# Mutating a nanobody against UPF0122 protein GX695_05845

The target was UPF0122 protein GX695_05845 from Acholeplasmatales.

Target sequence: MNLLQKQQYYINLYDFYGDLLTEKQQIYFKDYYFDDLSLAEIAINHEVSRNAVYDSISKVYKLLENYEKKLGLLDKFQKREKLFAEYKNFNEDKINEIINKLQNIE

Starting nanobody, numbered sequentially along the chain: QVQLVESGGGLVQSGDSLRLSCTASGRITDFDVIGWYRQAPGKRRELVADIYFDGKIYYADSVKGRFTISRDNTKDTVYLQMNSLKPEDTAVYYCNALNLIKGLDYWGKGTQVTVSS

A model of the two together, with the target as the first chain:
């Protein structure tokens, strides 16, 4: 898995687990991945050292991996979406209706 | 263990150019960020420029327009092209590489750049 694929993987994990992070961890992660800021720009904007930003993002990677190892929410979501896609191929109204209802629960 | 080796430093006159190289013993594509810092005598080490895995680049205000950072993944080397050098650019220049996932931070031993008037 190249760095671009790793980046997308951690963004997907953040979608499930981001609320478990501290407010500062959320801010720096969003600045880096969603707002496309450099570590230096984040540090300047928040009046902290570049190392503080770097340390925070590195800890977030470890936390997200640990949450997924224990809870598997992303893996389970991907398995459900694969099944939904397979059964939508039958193009039956009752099947499509229950798939839509299940997706709205999550 | 990754080693970073800087080269290309030296003594030059004001207005001259130099190109620094930072060669990694491993693959530079394993790092989220590779950059150049410098430390003048009696001063704190400061970021000069860095380049990100996605190609994003940041320059310190003091070097914008004069310095250009680039990378060659096939040679595992990051370059700093320094044009229009000034005596205040005199410093030891260090290469730094970060792997955010593993929390690893590598530094080279530095290369001296001296700019005389």
């Amino acid at each position: 898995m190249n760095l671009l694929q790793k980046q997308q993987y951690y963004i997907n994990l953040y979608d499930f687990y981001g609320d478990l992070l501290t407010e500062k961890q959320q801010i720096y992660f969003k600045d880096y991945y969603f707002d496309d800021l450099s570590l230096a720009e984040i540090a300047i904007n928040h009046e902290v050292s570049r190392n503080a930003v770097y340390d925070s993002i590195s800890k977030v990677y470890k936390l997200l991996e640990n949450y997924e190892k224990k809870l598997g929410l992303l893996d389970k979501f991907q398995k459900r979406e694969k099944l939904f896609a397979e059964y939508k191929n039958f193009n039956e109204d009752k099947i499509n209706e229950i798939i839509n209802k299940l997706q709205n629960i999550e | 263990q990754v080693q970073l080796v800087e080269s290309g430093g030296g003594l030059v006159q004001s207005g001259d150019s130099l190109r620094l190289s930072c060669t990694a013993s491993g693959r530079i594509t394993d790092f989220d960020v590779i950059g150049w810092y410098r430390q003048a005598p009696g001063k704190r080490r400061e970021l000069v420029a860095d380049i990100y895995f996605d190609g994003k680049i940041y320059y310190a205000d003091s070097v914008k327009g004069r310095f250009t950072i680039s990378r060659d993944n096939t040679k595992d080397t990051v370059y700093l092209q320094m044009n229009s050098l000034k005596p205040e650019d005199t410093a030891v220049y260090y290469c730094n590489a970060l792997n955010l996932i593993k929390g690893l931070d590598y530094w080279g031993k530095g290369t001296q750049v001296t700019v005389s008037s």

All structures and changes in binding described here were computed, not measured.

## Step 1: leucines 98, 100 and 104 to phenylalanine

All three mutations lay in the binder's CDR3. Leu98 rested against target Tyr54, Leu104 grazed it, and Leu100 sat among target Tyr32, Tyr54 and Tyr61, its backbone hydrogen-bonded to Ser58.

Predicted affinity decreased, so the starting design remained the incumbent, the best so far. Phe100 additionally reached target Leu39 and Ile57, Phe98 kept its partner, and Phe104 made no lasting contact. The wider packing did not explain the decline.

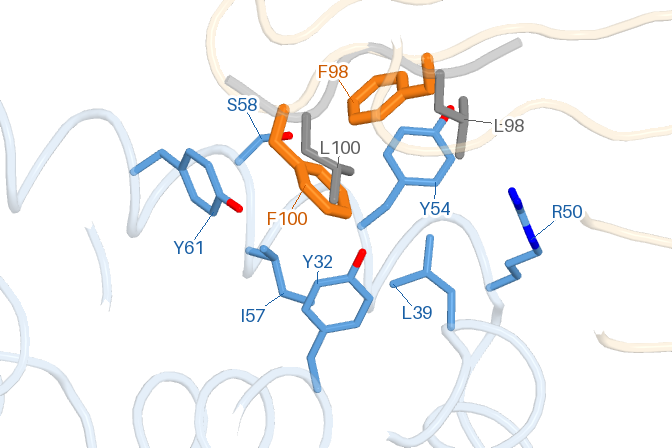
Leucines 98 and 100 to phenylalanine near target Tyr32, Tyr54 and Tyr61, with old side chains gray, new ones orange and target residues blue. In every panel, a dashed line is a polar contact in that particular model; only those that persist from model to model count as bonds in the text.

## Step 2: phenylalanine 53 to leucine, isoleucine 101 to arginine, leucine 104 to alanine

Phe53 in CDR2 touched target Leu3, Leu4 and Gln7. In CDR3, Ile101 met target Lys6, Tyr10 and Tyr61, while Leu104 was peripheral.

The combination was predicted to be tolerated, but was not kept. Leu53 retained only target Leu3, and Arg101 brought positive charge near target Lys6. A backbone hydrogen bond from Ala104 to target Tyr54 may have compensated.

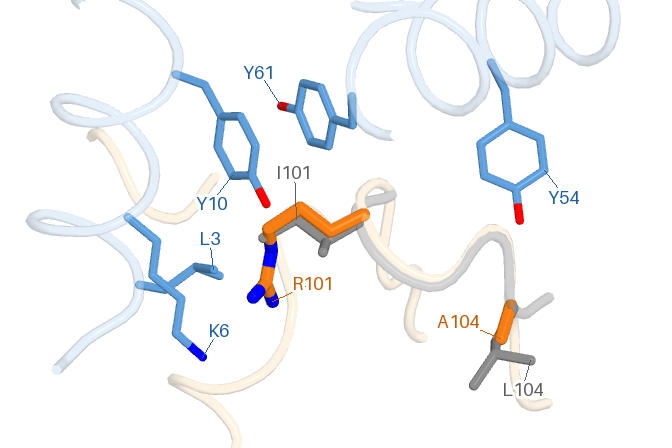
Isoleucine 101 to arginine and leucine 104 to alanine, with target Lys6, Tyr10 and Tyr54.

## Step 3: aspartate 32 to serine

Asp32 in CDR1 only brushed target Leu3 and Tyr32. Predicted affinity was essentially unchanged, and the incumbent stayed. Serine made the same faint contacts, suggesting that the charge contributed little in this design.

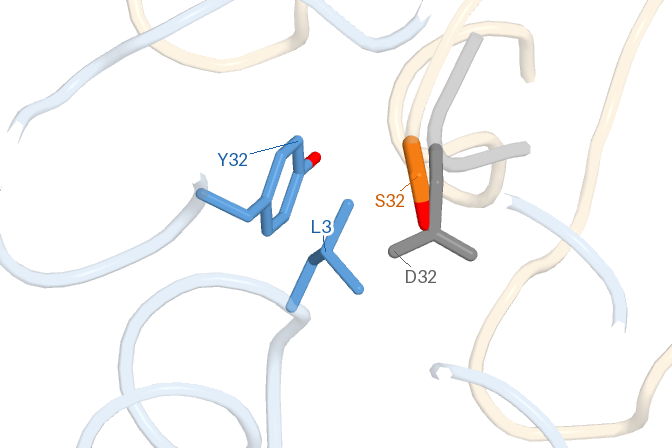
Aspartate 32 to serine beside target Leu3 and Tyr32.

## Step 4: aspartate 30 to asparagine, asparagine 96 to tyrosine, leucine 98 to proline

Asp30 in CDR1 skimmed target Leu3. In CDR3, Asn96 grazed target Arg50 and Leu98 leaned on target Tyr54.

The set was predicted to be severely damaging and was discarded. No reliable complex emerged. Proline may have distorted the loop, or tyrosine crowded it, but neither was tested alone.

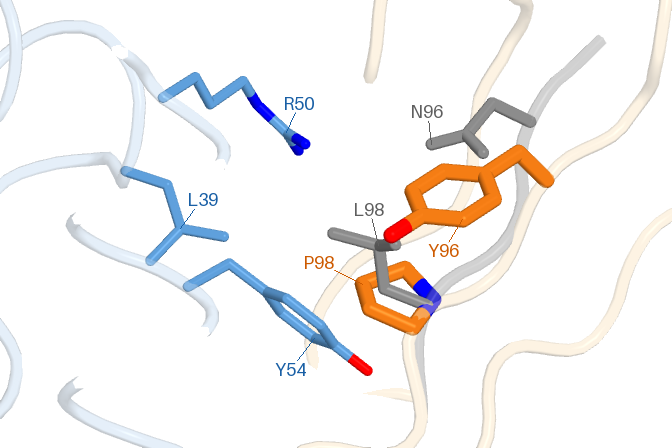
Leucine 98 to proline and asparagine 96 to tyrosine, with target Leu39, Arg50 and Tyr54.

## Step 5: tyrosine 58 to phenylalanine

Tyr58 in CDR2 lay against Ala40 and Glu41 on a target helix. Removing its hydroxyl left predicted affinity about level, and the incumbent stood. Phenylalanine kept the same partners, so the ring probably did the work.

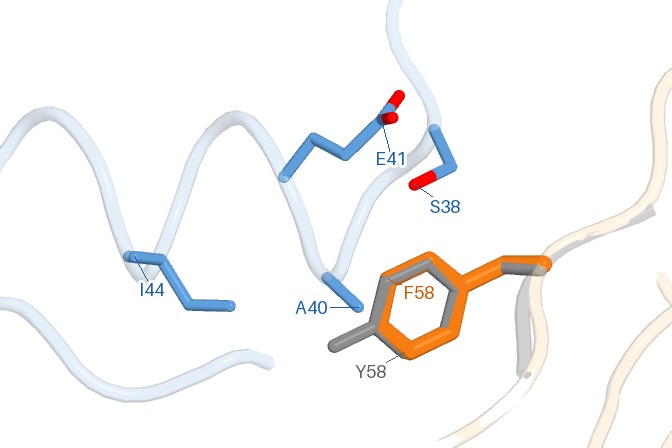
Tyrosine 58 to phenylalanine near target Ala40 and Glu41.

## Step 6: tyrosine 52 to aspartate

Tyr52 in CDR2 nestled against target Tyr32, Ser38 and Leu39, and hydrogen-bonded to the Leu39 backbone.

This mutation was expected to reduce affinity and was dropped. The binder could not be placed with confidence. A short, charged side chain probably could neither fill the ring's space nor reach that backbone.

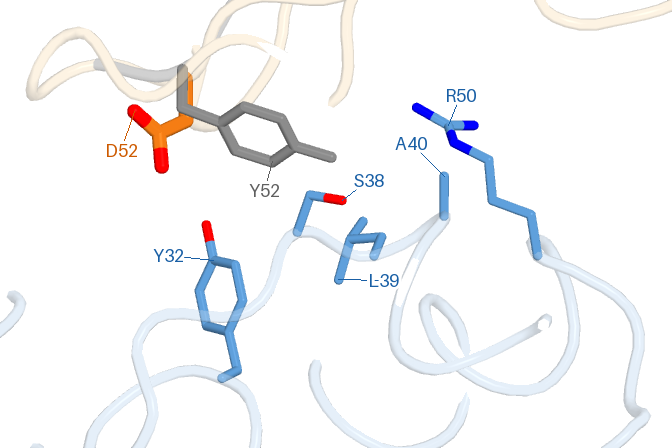
Tyrosine 52 to aspartate among target Tyr32, Ser38 and Leu39.

## Step 7: threonine 29 to serine, tyrosine 58 to phenylalanine, leucine 100 to methionine

Thr29 in CDR1 scarcely reached target Leu3, Tyr58 covered target Ala40 and Glu41, and Leu100 occupied the target's cluster of Tyr32, Tyr54 and Tyr61.

Predicted affinity increased, and this design became the incumbent. Ser29 stayed peripheral, Phe58 added target Ser38, and Met100 added target Leu39. Binder Phe53 also shifted from target Leu3 to Tyr32 and Tyr33. Flexible methionine may have fitted the aromatic cluster better, and Phe58 alone had been neutral, but the gain could not be assigned to one mutation.

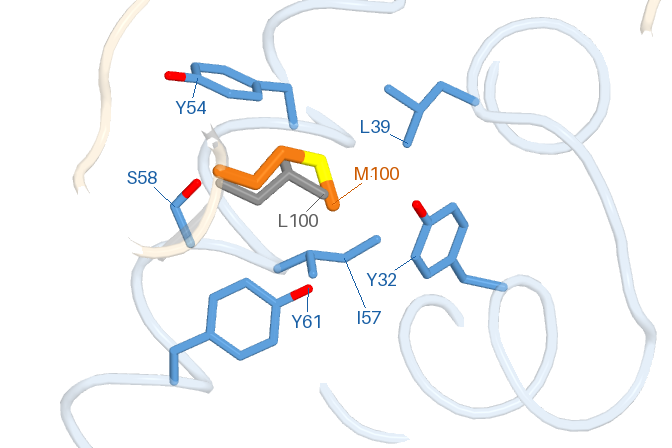
Leucine 100 to methionine among target Tyr32, Leu39, Tyr54 and Tyr61.

## Step 8: isoleucine 101 to valine

Binder Ile101 bridged target Lys6, Tyr10 and Tyr61. Shortening it was predicted to be damaging, so isoleucine stayed.

Valine touched the same residues, presumably less snugly. Elsewhere, binder Phe53 left target Tyr33, and binder Asp32 lost a hydrogen bond that it made to target Gln7 in the incumbent.

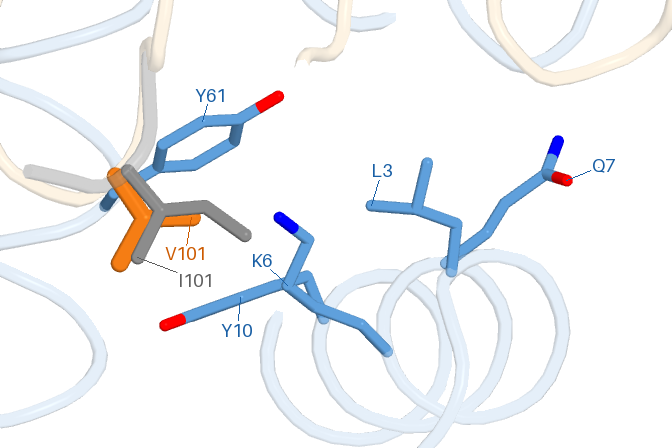
Isoleucine 101 to valine beside target Lys6, Tyr10 and Tyr61.

## Step 9: leucine 104 to glutamine

Binder Leu104 made only glancing contact with target Tyr54. Glutamine was predicted to be tolerated, without displacing the incumbent. Its contact was equally slight, suggesting little need for a hydrophobic residue here.

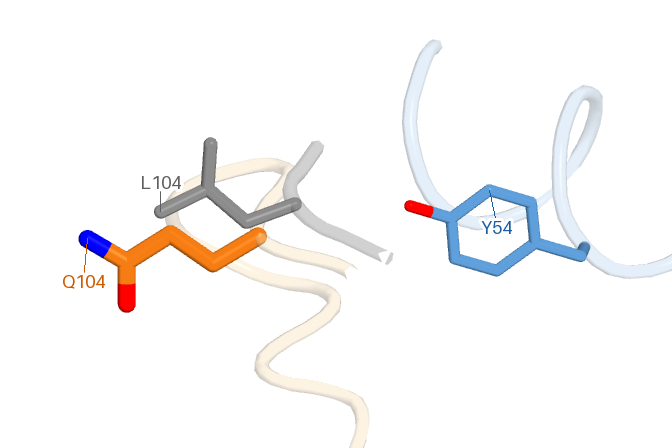
Leucine 104 to glutamine near target Tyr54.

## Step 10: phenylalanine 53 to leucine, phenylalanine 58 to threonine, leucine 104 to tyrosine

Binder Phe53 contacted target Leu4, Gln7, Tyr32 and Tyr33, while Phe58 spanned target Ser38, Ala40 and Glu41. Leu104 sat at the rim.

Predicted affinity decreased sharply, and the set was rejected. Leu53 reached only target Leu3 and Leu4, Thr58 traded packing for a hydrogen bond to target Ser38, and Tyr104 found no stable partner. Since Leu53 had appeared in a tolerated combination, losing the ring at 58 was the likeliest cause.

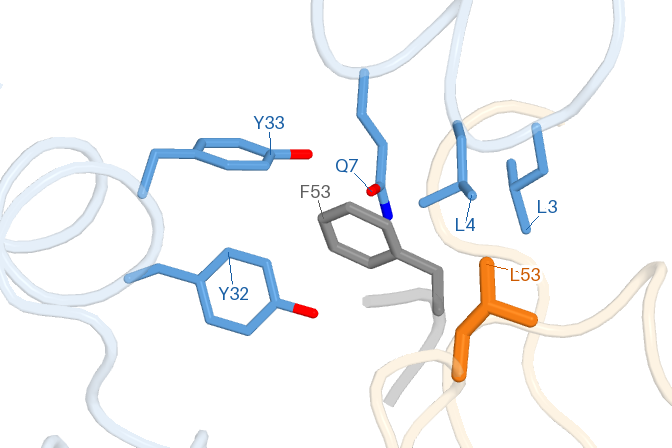
Phenylalanine 53 to leucine, with target Leu3, Leu4, Gln7, Tyr32 and Tyr33.

## Step 11: aspartate 54 to asparagine

Asp54 in CDR2 sat close to another negative charge, Asp36 in a target loop. The mutation was predicted to be advantageous and was carried into the incumbent.

Asn54 hydrogen-bonded to target Asp36, while binder Lys56 moved its salt bridge from target Asp36 to Glu41. An amide is about the size of a carboxylate but is neutral and donates hydrogen bonds, so it probably turned a repulsion into an attraction.

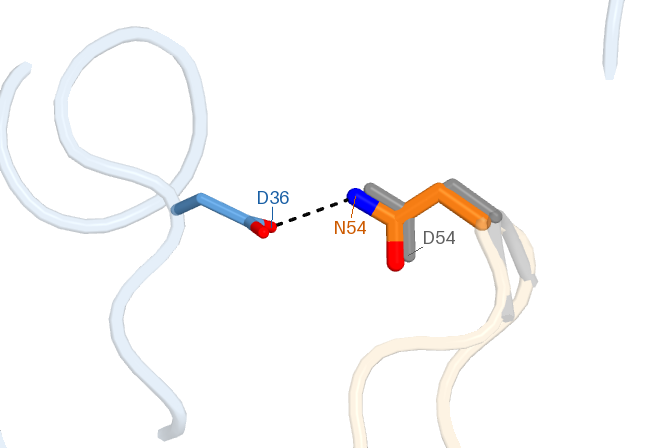
Aspartate 54 to asparagine beside target Asp36.

## Step 12: aspartate 105 to leucine

Asp105 in CDR3 lightly brushed target Tyr54. Leucine was expected to reduce affinity greatly and was not adopted.

Leu105 packed against that tyrosine, but binder Asp32 lost its bond to target Gln7, and binder Phe53 left target Tyr32 and Tyr33. The local gain may have tilted the binder away from more valuable contacts.

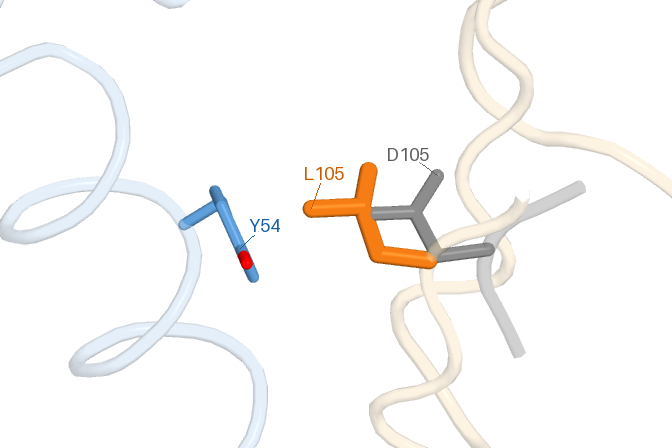
Aspartate 105 to leucine near target Tyr54.

## Step 13: phenylalanine 53 to valine

Binder Phe53 now lay against target Gln7, Tyr32 and Tyr33. With valine, predicted affinity hardly moved, and the incumbent remained.

Val53 settled on target Leu3 and Leu4, while binder Lys56 returned its salt bridge to target Asp36 and bonded to the Leu37 backbone. This alternative arrangement apparently made up for the ring.

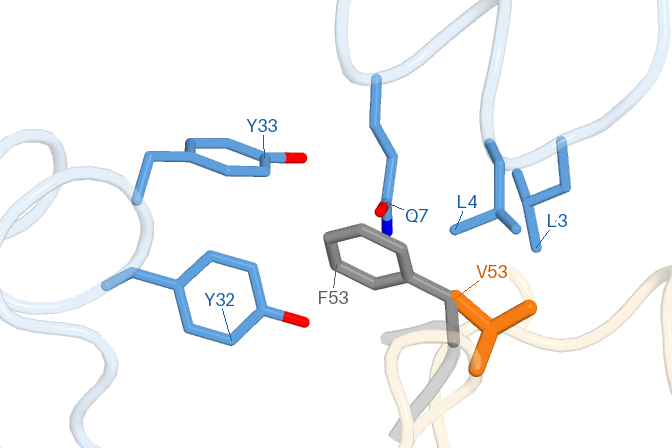
Phenylalanine 53 to valine among target Leu3, Leu4, Gln7, Tyr32 and Tyr33.

## Step 14: phenylalanine 58 to leucine

Binder Phe58 covered target Ser38, Ala40 and Glu41. A large decrease in predicted affinity ruled leucine out, and the binding geometry became uncertain. Because tyrosine and phenylalanine had both served here, this surface seemed to need a flat ring rather than hydrophobicity alone.

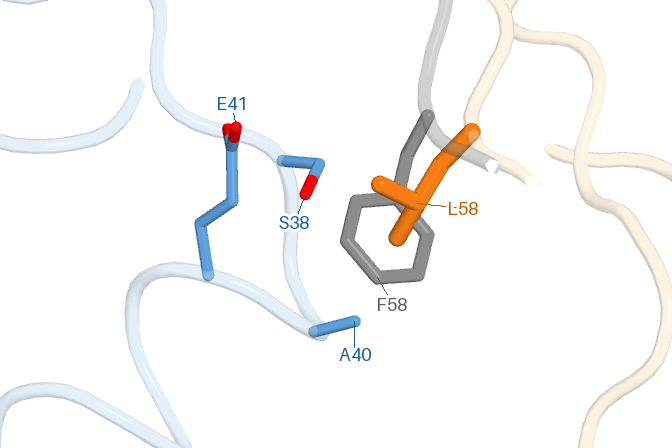
Phenylalanine 58 to leucine, with target Ser38, Ala40 and Glu41.

## Step 15: aspartate 32 to glutamate, tyrosine 52 to histidine, methionine 100 to asparagine

Binder Asp32 touched target Leu3 and bonded to Gln7. Tyr52 engaged target Tyr32, Ser38 and Leu39, and Met100 met target Tyr32, Leu39 and Tyr54.

Together the mutations were predicted to be highly damaging, and none was kept. There was no dependable structure to inspect. Smaller or more polar residues at 52 and 100 plausibly undermined the hydrophobic center, though Glu32 could also have contributed.

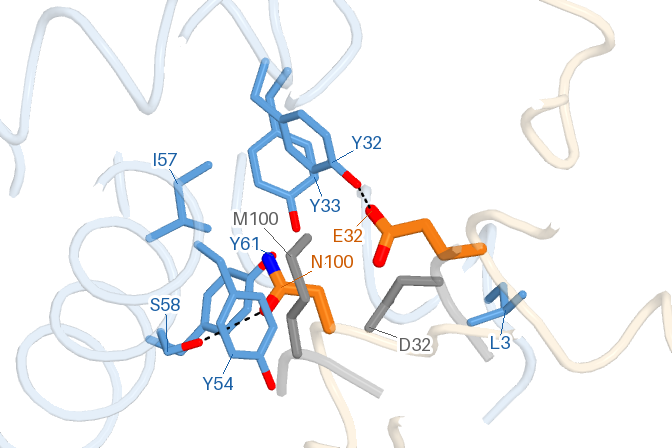
Methionine 100 to asparagine and aspartate 32 to glutamate, with target Leu3, Tyr32 and Tyr54.

## Step 16: lysine 56 to asparagine

Lys56 in CDR2 lay along target Asp36 and formed a salt bridge with Glu41. Predicted affinity decreased, so lysine was retained.

Asn56 bonded to the backbone of target Asp36, probably a poor substitute for charge pairing on this acidic patch. Binder Met100 also lost its backbone bond to target Ser58.

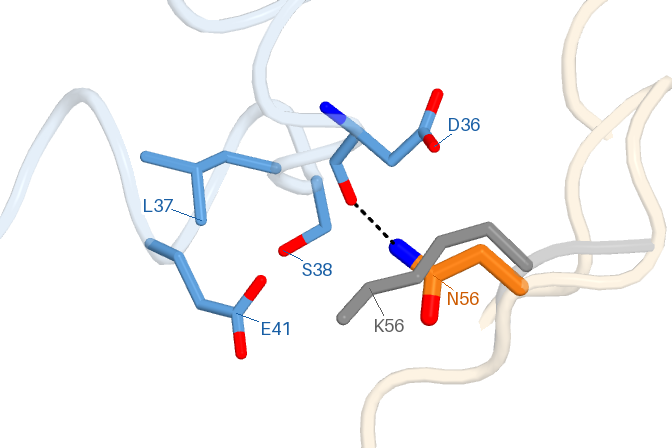
Lysine 56 to asparagine near target Asp36 and Glu41.

## Step 17: aspartate 32 to glutamine, leucine 98 to phenylalanine, leucine 104 to isoleucine

Binder Asp32 engaged target Leu3 and Gln7, while Leu98 pressed on target Tyr54 and Leu104 skimmed it. The combination was expected to reduce affinity substantially and was set aside.

Gln32 lacked the bond to target Gln7, Phe98 added target Leu39, and Ile104 had no consistent partner. Binder Asn54 also lost its bond to target Asp36. As in step 1, extra bulk at 98 was a suspect, but it was never isolated.

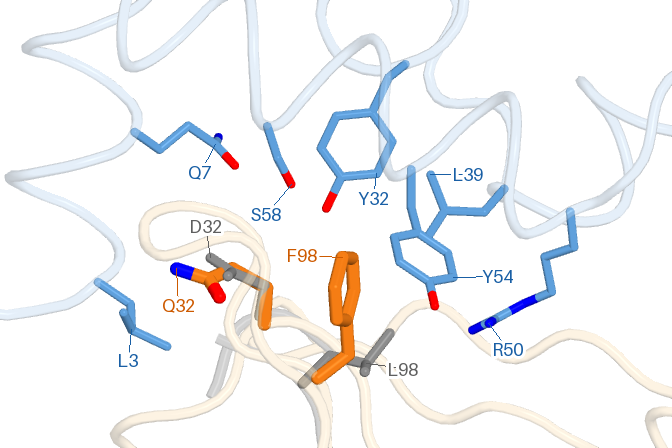
Leucine 98 to phenylalanine and aspartate 32 to glutamine, with target Gln7, Leu39 and Tyr54.

## Step 18: aspartate 105 to serine

Binder Asp105 lay just within reach of target Tyr54. Serine was predicted to be tolerated, leaving the incumbent in place. It made no persistent contact, which suggested that the penalty in step 12 came from adding leucine rather than removing charge.

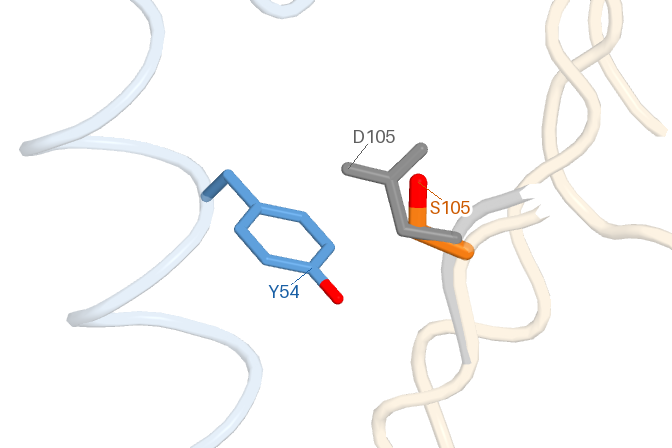
Aspartate 105 to serine near target Tyr54.

## Step 19: serine 29 to aspartate, asparagine 54 to arginine, aspartate 105 to glycine

Binder Asn54 hydrogen-bonded to target Asp36, whereas Ser29 and Asp105 only grazed target Leu3 and Tyr54, respectively. Predicted affinity stayed about the same, and the incumbent held.

Arg54 formed a salt bridge with target Asp36 and engaged Tyr32, but binder Phe53 lost target Gln7, Tyr32 and Tyr33. These effects may have cancelled, with Asp29 and Gly105 remaining peripheral.

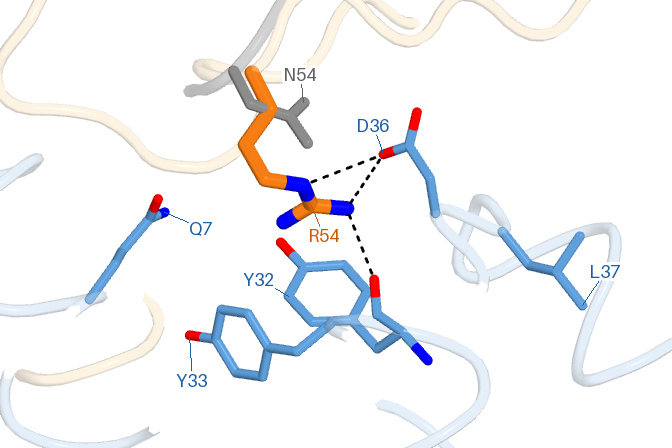
Asparagine 54 to arginine beside target Tyr32 and Asp36.

## The final design

The best design came from step 11. It carried threonine 29 to serine, aspartate 54 to asparagine, tyrosine 58 to phenylalanine and leucine 100 to methionine. Together these were expected to enhance affinity greatly over the start, and the interface was modelled with confidence.

Final sequence: QVQLVESGGGLVQSGDSLRLSCTASGRISDFDVIGWYRQAPGKRRELVADIYFNGKIFYADSVKGRFTISRDNTKDTVYLQMNSLKPEDTAVYYCNALNMIKGLDYWGKGTQVTVSS

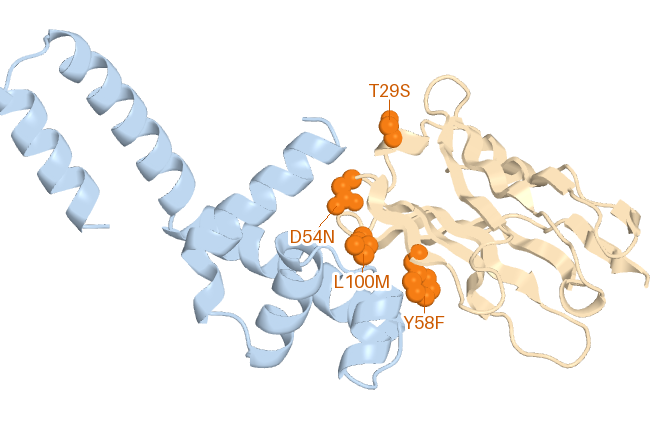
The final complex, with the target pale blue, the binder pale orange and side chains that differ from the start as orange spheres.

## What this target wants from a binder

The predictions favored an aromatic and hydrophobic core: binder Tyr52 against target Tyr32, Ser38 and Leu39, and a ring at binder position 58 over target Ala40 and Glu41. In CDR3 they favored Leu98 on target Tyr54, Met100 among target Tyr32, Leu39 and Tyr54, and isoleucine over valine at 101. Binder position 53 accepted phenylalanine or valine.

Facing target Asp36 and Glu41, they favored a hydrogen-bond donor at binder position 54 and a positive charge at 56. Binder Asp32 bonded to target Gln7. Framework Tyr37 and CDR2 Asp50 held target Arg50 by a hydrogen bond and a salt bridge, although neither was varied.

The predictions argued against acids at binder positions 52 and 54, against removing the ring at 58, and against leucine at 105. Added contacts often brought no predicted benefit when established ones were lost elsewhere.